Swaps in a minibinder against an alkyl transferase

The target is an alkyl transferase from Conifers II, possibly a single domain of it.

Target sequence: MEITAKRSGCWLWLWLSWVFTAIQNSCRQIMVCILRAGPIPRHIAIIMDGNRRFAQRRSMEKKAGHEFGAESLMQTLRNCYEMGVDCVTVYAFSIDNFKRSREEVDALMDLMQHKLEALLDKESLVNQAGIRVRLLGNLELLPERVRHAAEKVMVRTMSNSKAILNVCVAYTSTEEIVHAVQGACQGVLGFESVNRREIETEDIESHLYTAGCPDPDLLIRTSGESRLSNFLLWQSGFCYLHACGVLWPEFSFRHLFLAVLGYQRACSYINQGQKHKSLKGLSSPL

Starting binder sequence: DDDDSEIDEQVVRIFAKKIKKIAKNSPEQAQMLLDVLEFVLFEGGDDGNDSVRRLIEELKELFR

All structures and binding effects here are predicted by computer, not measured.

1. Does Q29W leave the binder's predicted affinity intact? No, it drops. In the binder's second helix, Q29 rests against the target's L228 and L233 and hydrogen-bonds to S236 and the L233 backbone. Tryptophan touches the same residues without those bonds, while binder N25 gains contact with target F238. A bulky ring seems a poor substitute for the slim, polar glutamine, and the starting design stays.

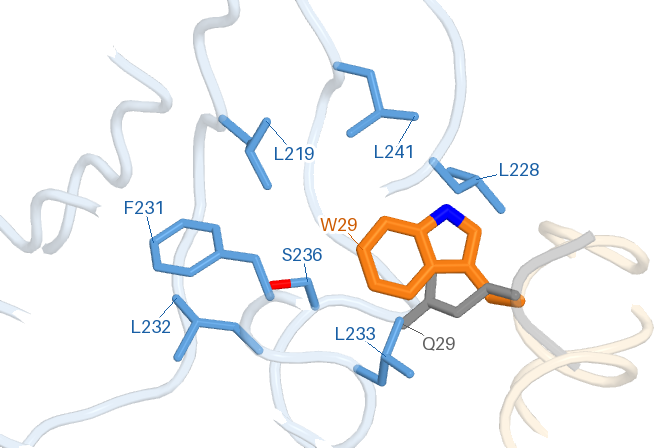
Q29W near target L228, L233 and S236, with the old side chain gray, the new one orange and target residues blue. Throughout, dashed lines are the polar contacts of just the one model drawn; only those that persist from model to model count as bonds in the text.

2. Should I7L, I22L and Q29W go forward together? No, they are predicted to undermine binding. In the binder's first helix, L7 keeps target L189 but trades R196 for I199, and L22 keeps target G237 and F238. W29 again lacks glutamine's hydrogen bonds, and binder N25 loses its bond to the target's G237 backbone. Q29W is unfavorable alone, so the leucines need not be at fault.

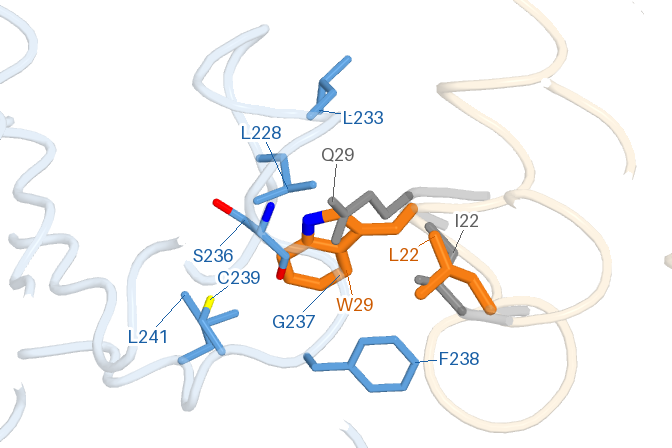
Q29W and I22L beside target L228, L233, G237 and F238.

3. Imagine a mutant that differs from the best design so far only by D3N and V36M. How would its predicted affinity compare? It is roughly unchanged, and neither swap is kept. Binder N3 still touches target R196 but lacks the charge for a salt bridge. In the second helix, the longer M36 keeps target T174 and exchanges I177 for S173 and L233. Binder I7 and Q10 also add contacts, so gains may offset losses.

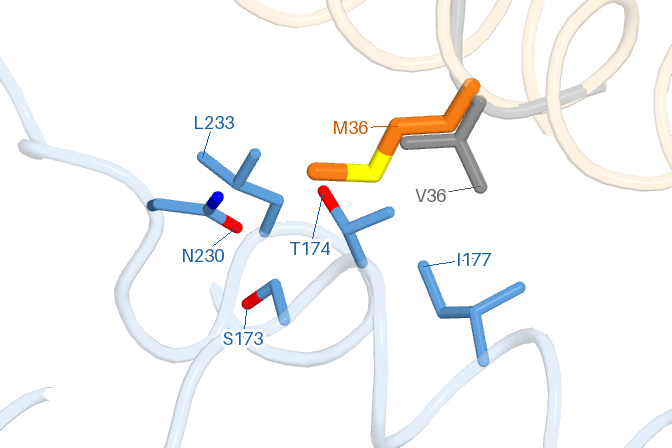
V36M among target S173, T174, I177 and L233.

4. Can I order I14D with V40I and expect binding to hold? No, predicted binding falls. Binder I14 lies against the target's I199, E200, T201, I204 and W234, a largely nonpolar patch where a charge would be costly to bury. The mutant docks differently, with D14 hydrogen-bonding to target T174 and position 40 moving from target V178 and V181 to L233. Aspartate is the likelier cause, though it is not tested alone.

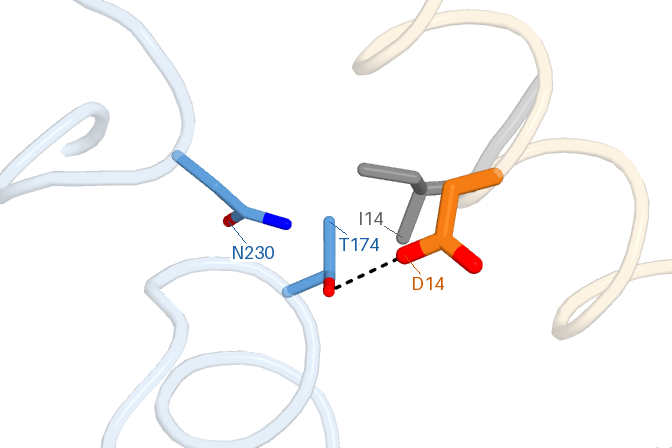
I14D near target T174 and N230, with the old binder laid onto the new pose.

5. In short, what is the expected effect of V11P? It is expected to diminish binding greatly. V11 sits within the binder's first helix, against target V181, and with proline the complex can no longer be modelled reliably. Proline lacks the backbone hydrogen that a helix needs for bonding, so it probably distorts this part of the binding face.

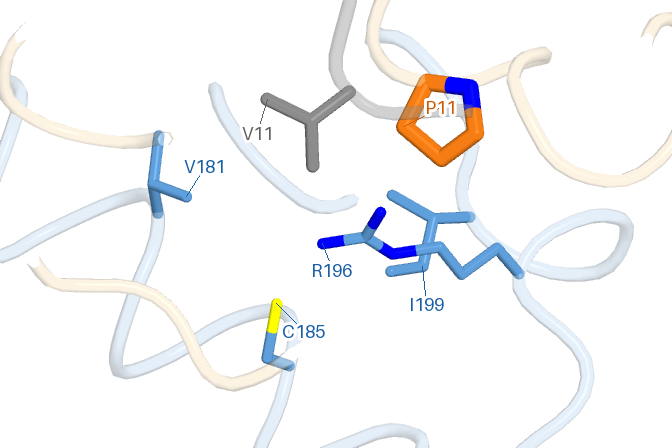
V11P with target V181, C185, R196 and I199.

6. Do V36I, V40I and G48L leave predicted affinity intact? It actually increases, and this mutant becomes the best design so far. Binder position 36 still meets target T174 and I177, and position 40 still meets V178 and V181. The slightly larger isoleucines may fit this helical surface more snugly. Binder position 48, in a loop, has no lasting target contact before or after. No swap can be credited individually.

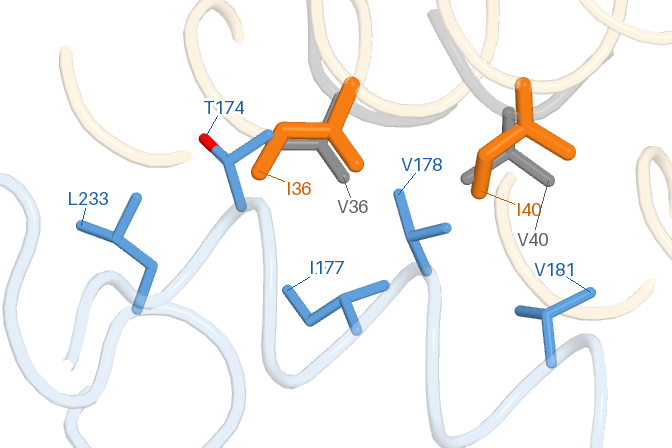
V36I and V40I against target T174, I177, V178 and V181.

7. Should E28R, I36V and F39L join the design? No, they are predicted to undermine binding severely. All lie in the binder's second helix. E28 leans on target L228, whereas R28 only grazes the like-charged R227. V36 keeps target T174 and I177, but the smaller L39 gives up phenylalanine's contact with V178 and merely brushes T174. Binder I14 also loses target W234, though S26 gains a bond to the G237 backbone. Looser packing may explain the decline.

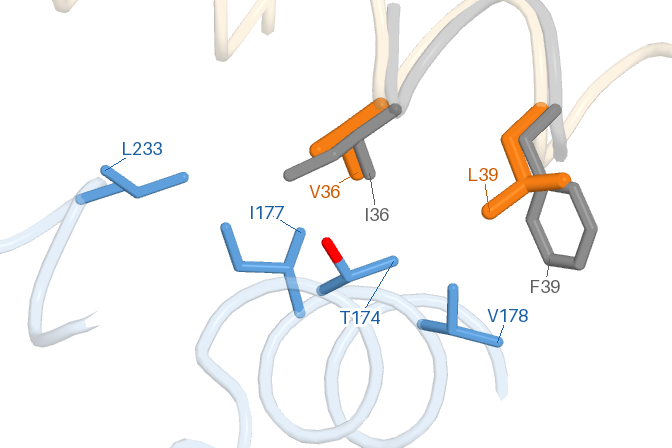
I36V and F39L near target T174, I177 and V178.

8. Suppose the best design so far takes Q10R and K18W. How would its predicted affinity compare? It is much lower, with no dependable binding arrangement. Both swaps replace hydrogen-bonding residues in the binder's first helix: Q10 bonds to the target's I199 backbone beside E198, and K18 lies along target W234 and bonds to its backbone. A rigid tryptophan may be unable to copy lysine's reach, but either swap could contribute.

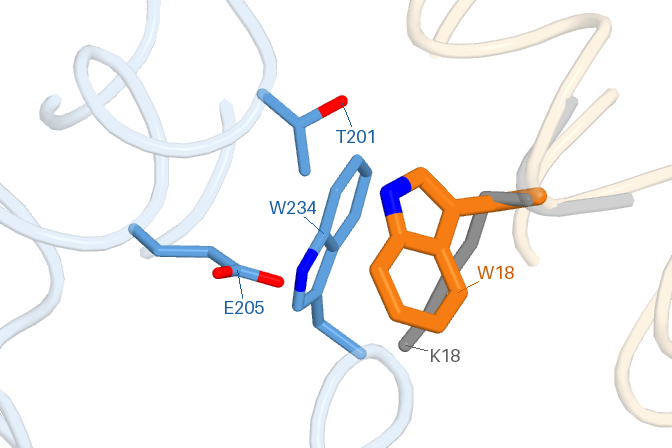
K18W near target T201, E205 and W234, with the mutant laid onto the earlier design's pose.

9. Can I order I14V and expect binding to hold? Yes, it is predicted to improve, and the swap is kept. Binder V14 retains target I199, E200, T201 and I204 but no longer reaches W234. Meanwhile, binder I7 gains target I199, and S26 bonds to the target's G237 backbone. A smaller side chain that remains nonpolar may let the helix settle more comfortably.

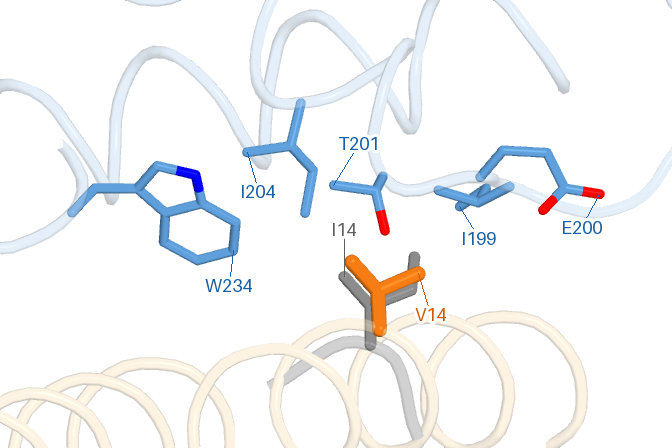
I14V among target I199, E200, T201, I204 and W234.

10. Briefly, what are Q10R, K21D and S26G expected to do to binding? They should have little effect, and are not kept. Binder R10 touches target E198 and I199 without glutamine's backbone bond. The shorter D21 scarcely reaches target F238, and G26, in the binder's loop, loses serine's bond to target G237. Other contacts both appear and vanish. Arginine is tolerated in this setting, which casts suspicion on K18W in mutant 8.

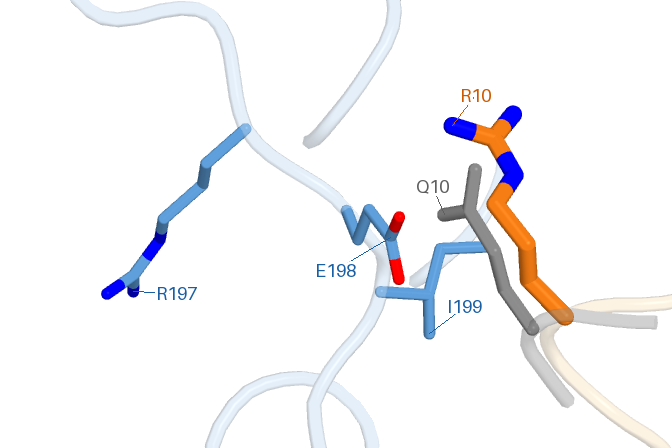
Q10R beside target R197, E198 and I199.

11. Do K18L and M32I leave predicted affinity intact? No, it drops sharply, and no reliable complex emerges. Leucine cannot make binder K18's side-chain hydrogen bond to the target's W234 backbone. In the second helix, branched isoleucine replaces the flexible M32, which lies against target L228 and L233. This further setback with K18 replaced suggests that lysine matters, although M32I may share the blame.

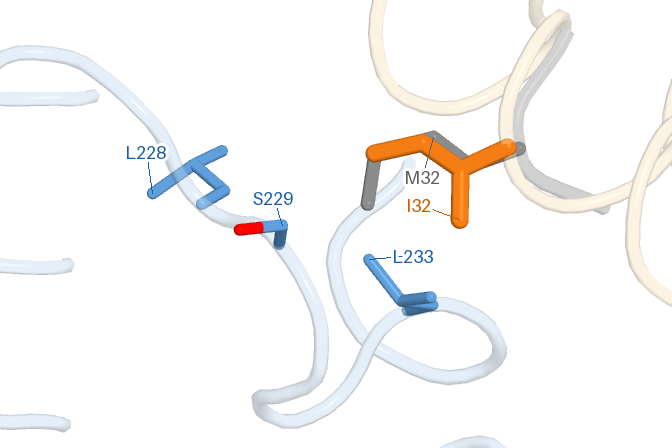
M32I near target L228, S229 and L233.

12. Should V14I, I22L and F39I go forward? No, they are predicted to weaken binding greatly. Binder I14 regains target W234, but L22 loses F238, and I39 leaves V178 and only skims T174. The binder shifts, and its N25 and S26 lose their bonds to the target's G237 backbone, with N25 also leaving F238. Undoing the favorable I14V probably contributes, and the other swaps may loosen both helices' fit.

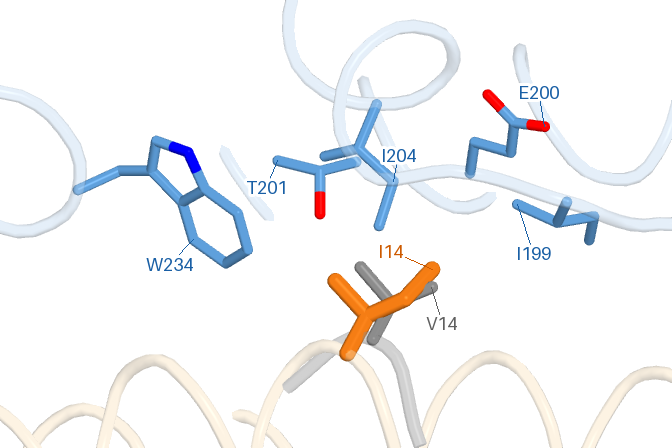
V14I among target I199, T201, I204 and W234.

13. Picture the best design so far with V12A and F39M. How would its predicted affinity compare? It is higher, and both swaps are kept. Binder position 12 has no persistent target contact either way, though alanine generally favors helices. Position 39 moves from target V178 to T174, and binder R13 gains a salt bridge with target E198. Flexible methionine may fit where branched leucine and isoleucine hardly reach, but its effect is not isolated.

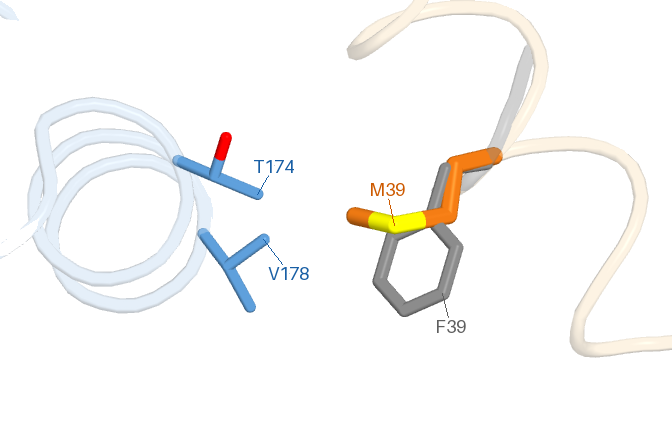
F39M beside target T174 and V178.

14. Can I order K21E with Q29W and expect binding to hold? No, predicted binding declines. Binder E21 largely loses lysine's contact with target F238. W29 keeps target L228 and the bond to the S236 backbone, and adds L233, while binder M32 gains L228. Lost hydrogen bonds therefore cannot be the whole explanation for tryptophan's poor showing. Its bulk may be unsuitable, although K21E could also contribute.

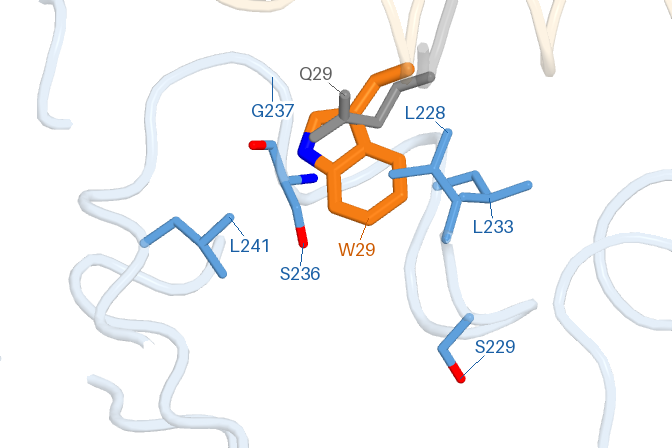
Q29W near target L228, L233 and S236.

15. What is the expected effect of I7L? Essentially none, so isoleucine stays. Both side chains at this first-helix position of the binder touch target C185, L189 and I199. This nonpolar patch seems to accept either branching pattern.

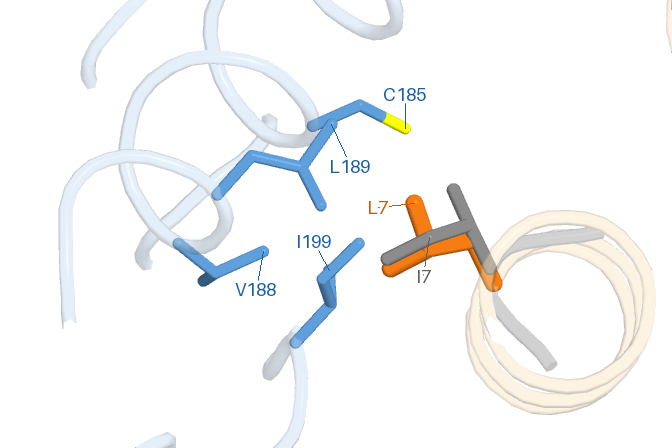
I7L against target C185, L189 and I199.

16. Do N25Q and Q29W leave predicted affinity intact? No, it drops, and neither is kept. The longer Q25, in the binder's first helix, still touches target F238 but loses the bond to the G237 backbone. W29 spreads across target L228, L233, S236 and L241 while losing the S236 backbone bond. Broader contact apparently does not compensate for a poorer polar fit.

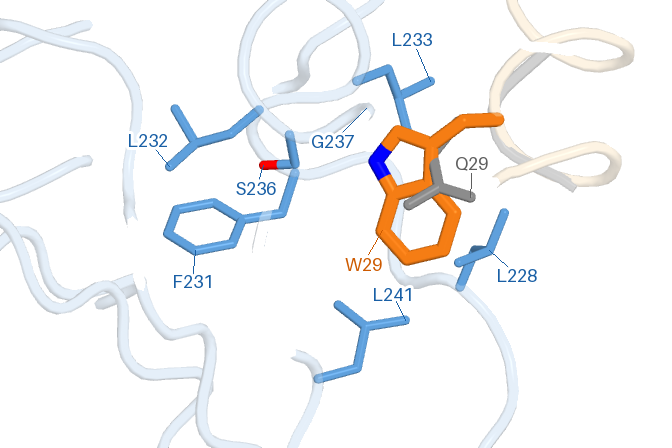
Q29W among target L228, L233, S236 and L241.

The best design overall is mutant 13, which carries V12A, I14V, V36I, F39M, V40I and G48L. It has a confidently modelled interface and is predicted to bind far better than the start.

Final binder sequence: DDDDSEIDEQVARVFAKKIKKIAKNSPEQAQMLLDILEMILFEGGDDLNDSVRRLIEELKELFR

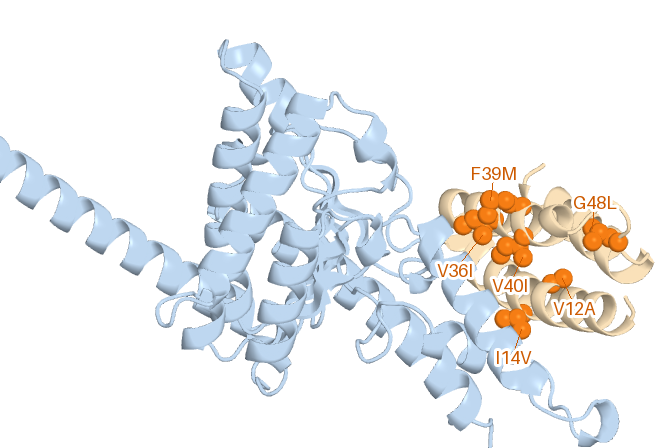
The final complex, with the target pale blue, the binder pale orange and side chains that differ from the start as orange spheres.

The predictions favor a mostly nonpolar face built from both binder helices. In the first, they favor isoleucine or leucine at 7 against target C185, L189 and I199, and valine at 14 against target I199, T201 and I204. Binder V11 and F15 cover target V181, with F15 also reaching W234, while I22 meets F238. In the second helix, L33 meets target L233 and W234, and I36, M39 and I40 line the target helix bearing T174, I177 and V178. The evidence for those last three comes only from combined swaps.

Around this face, the predictions favor polar side chains that reach the target's backbone: binder K18 to W234, N25 to G237 and Q29 to S236. The binder's Q10 and S26 bonds and its D3 salt bridge appear more dispensable. The clearest things to avoid are proline at 11 and tryptophan at 29. Combined swaps also argue, less firmly, against aspartate at 14, hydrophobic replacements for K18, and leucine or isoleucine at 39.